The target was an HPt domain-containing protein from Jannaschia aquimarina.

Target sequence: MLDIERLSELAGEVGEEDLDMVLNLFLDEAEEVIERISKRMEDEDFAKATHFLRSGALNIGFSGLASAAGAADDLPPDRRGEAAASLTAVLLETRRVVGSTVGFAA

Starting antibody Fv, with heavy (HC) and light (LC) chains each numbered sequentially: VH: QVQLQQSGGGSVKPGGSLKLSCSASGFNYPGLKLSWVRQTPEKRLEWVASMRFMDPLQYPDTVKGRFTISRDTVKNIVYLQMSSLRSEDTAMYYCVRSALDLRYWGQGTTVTVSS VL: DVLLTQTPLSLPVSLGEQASISCRSSQSLLGVDGNNYLEWYLQKPGQSPKLLIYKASNRASGVPDRFSGSGSGTDFTLKISRVEAEDLGIYYCFQDLEDHHTFGGGTKLEIK

Folding the sequences together gives this model.
């Protein structure tokens, strides 16, 4: 779920006091994007959504979410609902792991 | 336990303004979707405002231009600024925080608009 | 906006009986992920609404298994298999598939 090496680099880049805020900011953005994919999304926006999720997740160190977004990017349109469900599940697990690791209250 | 504590209600004449507040405790998680829902004296529930972190603020036409949702992320407080109030805005106002399958509701704040 | 129509408006029951509440949507609530974005809430007297069912059929944490939700697309049902005194109040359906969220008009569950 997490790339600990990248998270350590990120903590150095933004400052340890700001790491929790940066992680939760991205998780909030990711949830919004995933909810739109899950409810309804025009075909033209799906590729933008999965690229945003993958690129952002790699940059943050959310390796599970990045892998799921990468897998979704290759799927044909009729399987995007499966991708949405997978992304939702990975987001939930990523939040749980972040909560136990970085000080999010569980 | 997560708790949402509301304040700022009261009585006001038509055309007046009020600002509602909703603070969260026991929960150090930035609200993903912040909403205000009102319940009329007839017990109808109506959504009146929502915001997400990156998206435009959303309002139904009945309050658009008169109500504004905002947040103080540091204090973990969400606000509803209400202007140009009308008698039909008389209701119990609830703040709601939503995250995936979680729903947290405040206790409600009464707003009465009458001459 | 999506119109949600609940029936009946009032549902008198005896304790221990089954109750059934209907919610009909003017538009499909089916998301691209195959889930129906329909929720059921119970508001007990003097309390805030509480989530019972999300995505049409999933019980929220702590909700007794005598509550069940069903339906798809535009037609949804909440069933209570054996009504208890703590189940009395007003039930609302709610949709958030569309950005403009809407509630049903409510169904009051009361003792016969």
């Amino acid at each position: 779920m997490l790339d600990i090496e990248r998270l350590s680099e990120l903590a150095g880049e933004v400052g340890e006091e700001d790491l929790d805020m940066v992680l939760n900011l991205f998780l909030d953005e990711a949830e919004e994007v995933i909810e739109r994919i899950s409810k309804r999304m025009e075909d033209e926006d799906f590729a933008k959504a999965t690229h945003f999720l993958r690129s952002g997740a790699l940059n943050i160190g959310f390796s599970g979410l990045a892998s799921a977004a990468g897998a979704a990017d290759d799927l044909p349109p009729d399987r995007r609902g499966e991708a949405a469900a997978s992304l939702t599940a990975v987001l939930l697990e990523t939040r749980r792991v972040v909560g136990s690791t970085v000080g999010f209250a569980a | 336990q997560v708790q949402l504590q509301q304040s700022g209600g009261g009585s006001v004449k038509p055309g007046g303004s009020l600002k509602l507040s909703c603070s969260a405790s026991g929960f150090n998680y930035p609200g993903l979707k912040l909403s205000w829902v009102r319940q009329t004296p007839e017990k109808r529930l109506e959504w009146v405002a929502s915001m997400r972190f990156m998206d435009p603020l959303q309002y139904p036409d009945t309050v658009k231009g008169r109500f504004t949702i905002s947040r103080d992320t540091v204090k973990n407080i969400v606000y509803l600024q209400m202007s140009s109030l009308r008698s039909e805005d008389t209701a119990m106002y609830y703040c709601v925080r939503s995250a995936l399958d979680l729903r947290y509701w405040g206790q409600g704040t009464t707003v009465t608009v009458s001459s | 906006d999506v119109l949600l129509t609940q029936t009946p408006l009032s549902l008198p029951v005896s304790l221990g009986e089954q109750a059934s509440i209907s919610c009909r949507s003017s538009q499909s609530l089916l998301g691209v992920d195959g889930n129906n974005y329909l929720e059921w809430y119970l508001q007990k007297p003097g309390q805030s609404p509480k989530l019972l069912i999300y995505k049409a059929s999933n019980r929220a944490s702590g909700v007794p298994d005598r509550f069940s939700g069903s339906g798809s697309g535009t037609d949804f049902t909440l069933k209570i298999s054996r009504v208890e005194a703590e189940d009395l109040g007003i039930y609302y359906c709610f949709q958030d598939l569309e950005d403009h969220h809407t509630f049903g008009g409510g169904t009051k569950l009361e003792i016969k």

All structures and binding outcomes here came from a predictive model, and none was measured experimentally.

Round 1 made the change LC D99E in CDR-L3, which ranked better than the starting design and became the parent sequence. The model had been unable to place the starting antibody reliably. Glutamate kept the negative charge and added reach, but it formed no consistent contact with the target, so the contacts did not explain the gain.

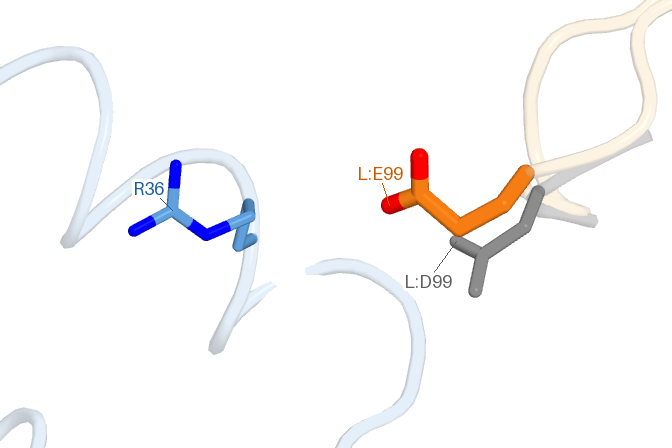
LC D99E near target R36, with the old side chain in gray, the new one in orange and target residues in blue. These views use one predicted model apiece and draw its polar contacts as dashes; the text follows the consensus of the predictions, so the two can differ.

Round 2 combined HC M54L, LC D33P and LC Y37F, and was predicted to impair binding severely. In the parent sequence, HC M54 had rested against target V33, LC Y37 had lain against target K39, and LC D33 had packed against target S38 with a hydrogen bond between their backbones. The variant's position was uncertain. Proline lacks an amide hydrogen and restricts the backbone, which may have disturbed the S38 pairing, though no change was tested separately.

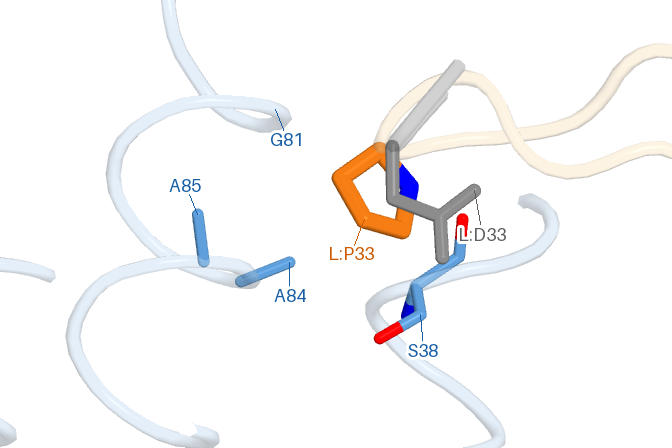
LC D33P with target S38, G81, A84 and A85.

In round 3, LC E98D ranked worse. The CDR-L3 glutamate had formed a salt bridge with target R40, and with aspartate the model no longer settled on a binding mode. Since the charge was the same, the shorter side chain probably could not reach the arginine as well.

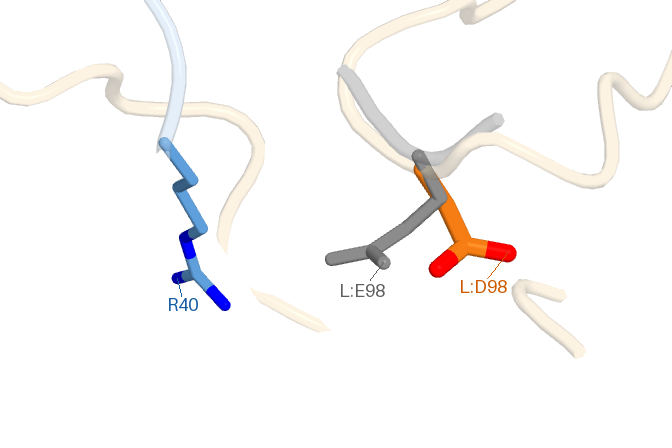
LC E98D beside target R40.

HC G31D, in round 4, was expected to hurt binding. This CDR-H1 glycine had made no lasting contact, yet replacing it left the complex poorly defined. The loop may have needed glycine's flexibility, or the added charge may have suited the acidic target helix badly.

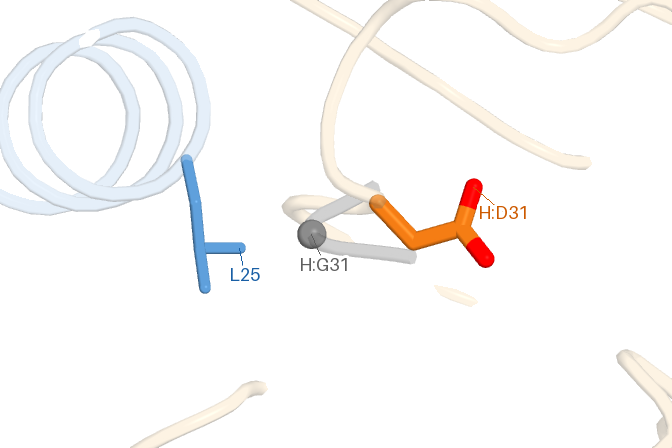
HC G31D near target L25.

Round 5 introduced HC P30E, HC L100F, LC G31E and LC D33S, and the result was much less likely to bind, by the model. HC L100 in CDR-H3 had packed against target E31. In CDR-L1, LC D33 had paired with target S38 and LC G31 had grazed target S38 and K39, while HC P30 had no consistent partner. The variant could not be placed reliably, and the loss could not be traced to any one change.

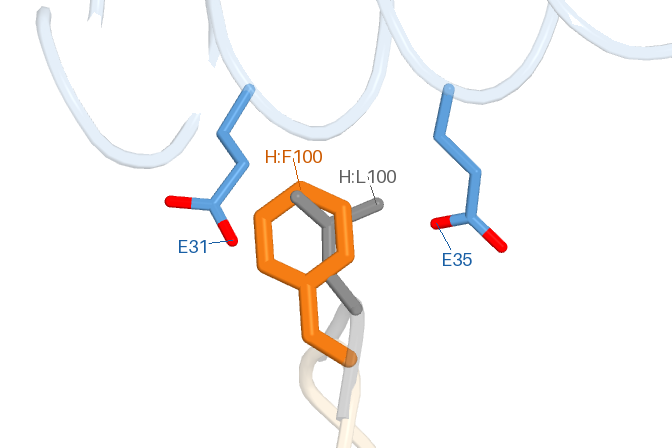
HC L100F with target E31 and E35.

Round 6 altered CDR-L1 with LC L30S, G31S and Y37W, which together ranked worse. LC L30 had held no steady contact, but LC G31 had skimmed target S38 and K39, and LC Y37 had leaned on K39. The new arrangement was uncertain. Larger side chains at both of those positions may have crowded a loop that lay close to the target.

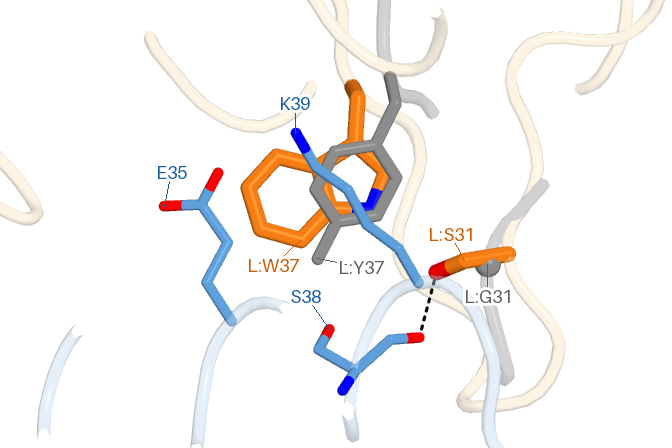
LC Y37W and G31S with target E35, S38 and K39.

With HC L100R, LC G31A and LC D33P, round 7 ranked far worse. Arginine might have complemented target E31, where the leucine had packed, but no reliable complex emerged to show such a pairing. The accompanying changes again altered the CDR-L1 stretch lying against target S38, so the round said little about arginine itself.

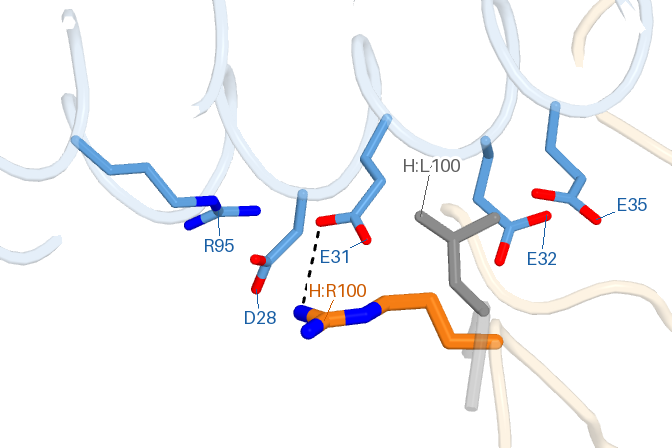
HC L100R among target D28, E31, E32, E35 and R95.

HC Y29D left the ranking essentially unchanged in round 8, and the parent sequence was kept. The CDR-H1 tyrosine had only brushed target N24 and D28, and aspartate put a negative charge near that of D28. The tyrosine's light contact apparently mattered little, and the like charges carried no evident cost.

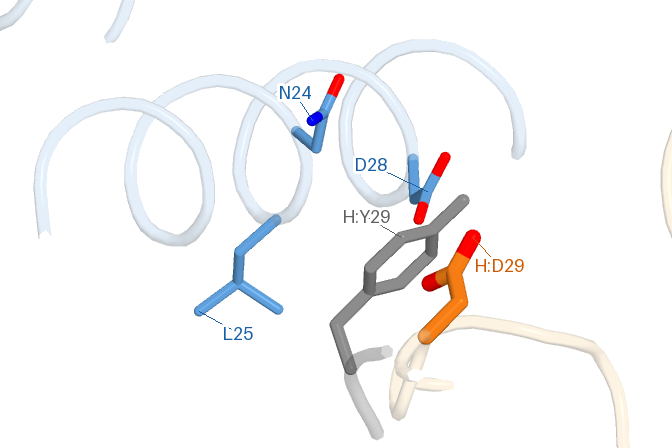
HC Y29D with target N24, L25 and D28.

Round 9 brought together LC G31Y, Y37H and L97I, which were expected to hurt binding badly. All of the original residues had touched target K39: the glycine lightly, the tyrosine and the CDR-L3 leucine by packing against it. The variant had no dependable placement. Reshaping the surroundings of that lysine from both loops at once may have spoiled the fit.

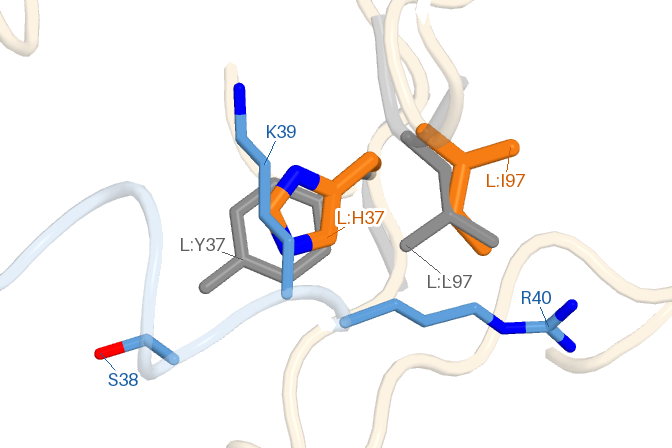
LC Y37H and L97I with target S38, K39 and R40.

In round 10, HC L100F, LC Y37F and LC D96S made the antibody less likely to bind, by the model. LC D96 in CDR-L3 had held target K39 through a salt bridge and a backbone hydrogen bond, despite lying near the like-charged target E35. The other changes affected packing against target E31 and K39, and the resulting complex was uncertain. Serine could not keep the salt bridge, a plausible but unisolated cause.

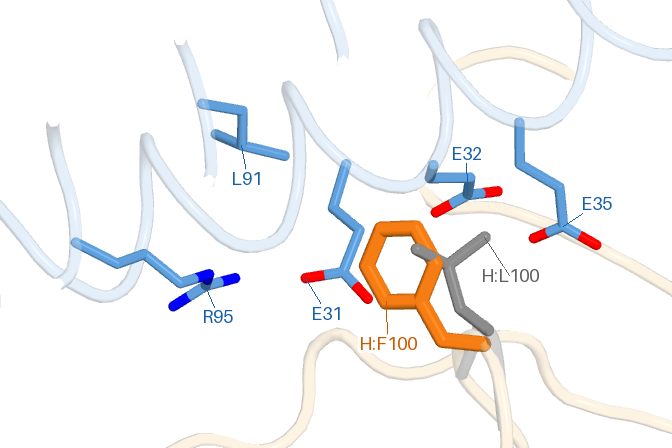
HC L100F with target E31, E32, E35, L91 and R95.

Round 11 tested LC G31K alone, and it ranked worse. Glycine had just touched target S38 and K39, whereas the lysine variant could not be placed with confidence. Repulsion from target K39 was possible, but variants carrying glutamate, serine, alanine or tyrosine here had also lost ground. Although those included other changes, the pattern suggested a need for glycine's small size or backbone freedom.

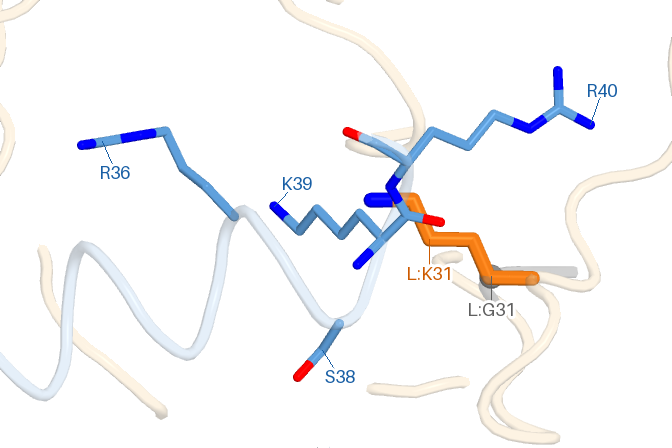
LC G31K with target R36, S38, K39 and R40.

HC Y29W, the change in round 12, was predicted to impair binding sharply. The tyrosine's slight contact with target N24 and D28 gave way to an ill-defined complex. Because the smaller aspartate had been tolerated, the bulk of tryptophan was the likelier problem.

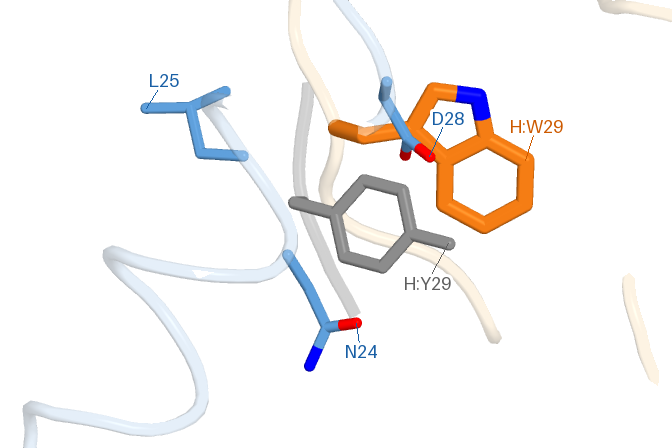
HC Y29W with target N24, L25 and D28.

Round 13 combined HC Y29F, D55A and Q58N, ranked far better and supplied the new parent sequence. HC F29 lost the tyrosine's glancing contacts, and CDR-H2 position 58 had no steady partner before or after. At HC position 55, alanine gave up a salt bridge and packing with target R36, keeping only a light touch.

Elsewhere, HC F53 lost a backbone hydrogen bond to target E32 but gained packing against target V33. New backbone hydrogen bonds joined HC M54 to target R36 and LC L30 to target R40. The gain may have come from this resettling of the loops, and no single change could be credited.

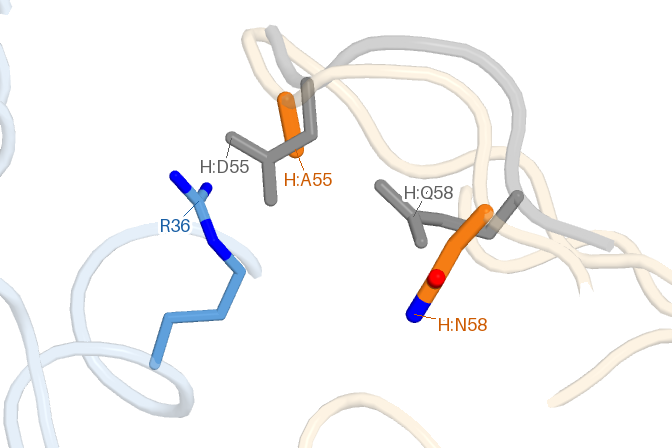
HC D55A and Q58N with target R36.

In round 14, HC D101Y was much less likely to bind, by the model. Neither aspartate nor tyrosine made a consistent target contact at this CDR-H3 position, so the contacts left the drop unexplained.

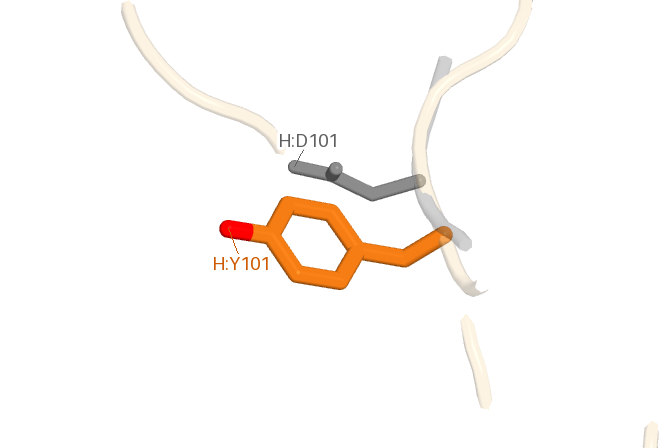
HC D101Y, with no target residue close enough to be drawn.

HC A99K, in round 15, was predicted to improve binding and joined the parent sequence. Alanine had made no regular contact, while lysine reached from CDR-H3 to form a salt bridge with target D28. LC V32 also gained packing against target R80. A long, positive side chain seemed to suit this acidic part of the helix, enough to outweigh the nearby like charge of target R95.

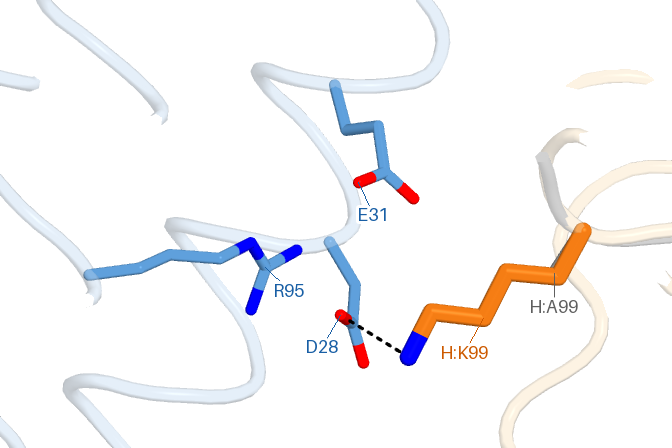
HC A99K with target D28, E31 and R95.

Round 16 tried LC D33L by itself, which ranked worse. Aspartate had packed against target S38 and shared a backbone hydrogen bond with it. With leucine the antibody sat differently, and the new residue lay against target E31, E35, T88, L91 and L92, with a backbone hydrogen bond to E35. The hydrophobic side chain may have favored the patch around those target leucines at the expense of the earlier arrangement.

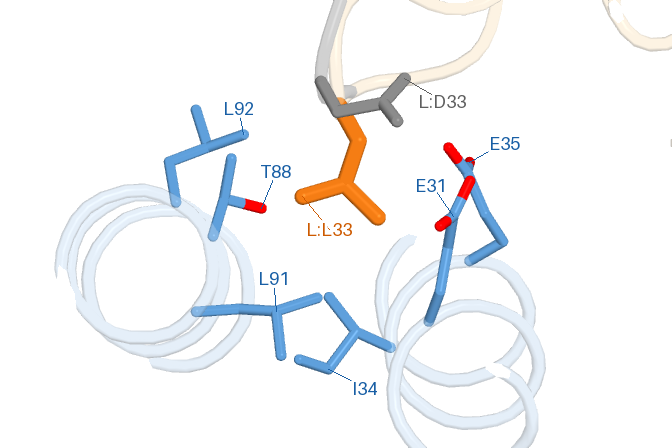
LC D33L with target E31, I34, E35, T88, L91 and L92.

Round 17 made the changes HC L34D, HC A55E, HC D101Y and LC H101D, which together were expected to help and were kept. HC E55 restored the salt bridge and packing with target R36, though near the like-charged target D45. HC Y101 now packed against target E35 and hydrogen-bonded to it. HC position 34 and LC position 101 had no steady target contact before or after.

LC K55 also gained a salt bridge to target E35, LC Y37 packed against target S38, and LC S28 formed a backbone hydrogen bond to target R40. HC F53 and M54 lost backbone hydrogen bonds to target R36, and HC K99 was no longer close to target R95. Since HC D101Y alone had ranked far worse, its effect appeared to depend on the surrounding sequence.

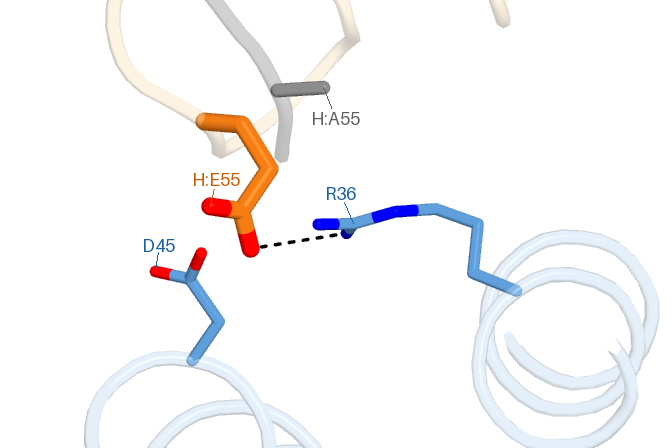
HC A55E with target R36 and D45.

The round 17 design was the best overall, ranking far better than the start with a confidently predicted interface. It carried HC Y29F, L34D, D55E, Q58N, A99K and D101Y, and LC D99E and H101D.

Final sequence: VH: QVQLQQSGGGSVKPGGSLKLSCSASGFNFPGLKDSWVRQTPEKRLEWVASMRFMEPLNYPDTVKGRFTISRDTVKNIVYLQMSSLRSEDTAMYYCVRSKLYLRYWGQGTTVTVSS VL: DVLLTQTPLSLPVSLGEQASISCRSSQSLLGVDGNNYLEWYLQKPGQSPKLLIYKASNRASGVPDRFSGSGSGTDFTLKISRVEAEDLGIYYCFQDLEEHDTFGGGTKLEIK

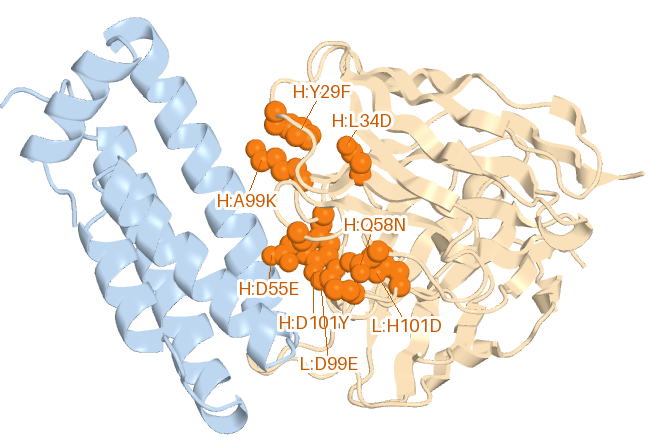
The final complex, with the target in pale blue, the antibody in pale orange and side chains that differ from the start as orange spheres.

The predictions favored charges matched to the target helix and the loop after it. The acidic stretch took positive side chains, with HC K99 on target D28, HC R52 on target E32 and LC K55 on target E35. The basic stretch took negative ones, with HC E55 and LC E99 on target R36 and LC D96 on target K39. LC position 98 favored glutamate over aspartate, although it ended up packing against target R40 without its earlier salt bridge.

Hydrophobic and aromatic side chains supplied the packing. HC F53 and M54 met target F52, with F53 also on target V33, while HC P30 covered target L25. HC L32 and L100 lay along the helix's glutamates, and LC Y37 and L97 flanked target K39. CDR-L1 added backbone hydrogen bonds to target S38, K39 and R40 through LC S28, L30, V32 and D33.

The model favored keeping glycine at position 31 of both chains and aspartate at LC position 33. It disfavored tryptophan at HC position 29, and accepted tyrosine at HC position 101 only alongside other changes. Every variant that replaced HC L100 or LC Y37 ranked worse, though always with other changes present, so the case for keeping them was less certain.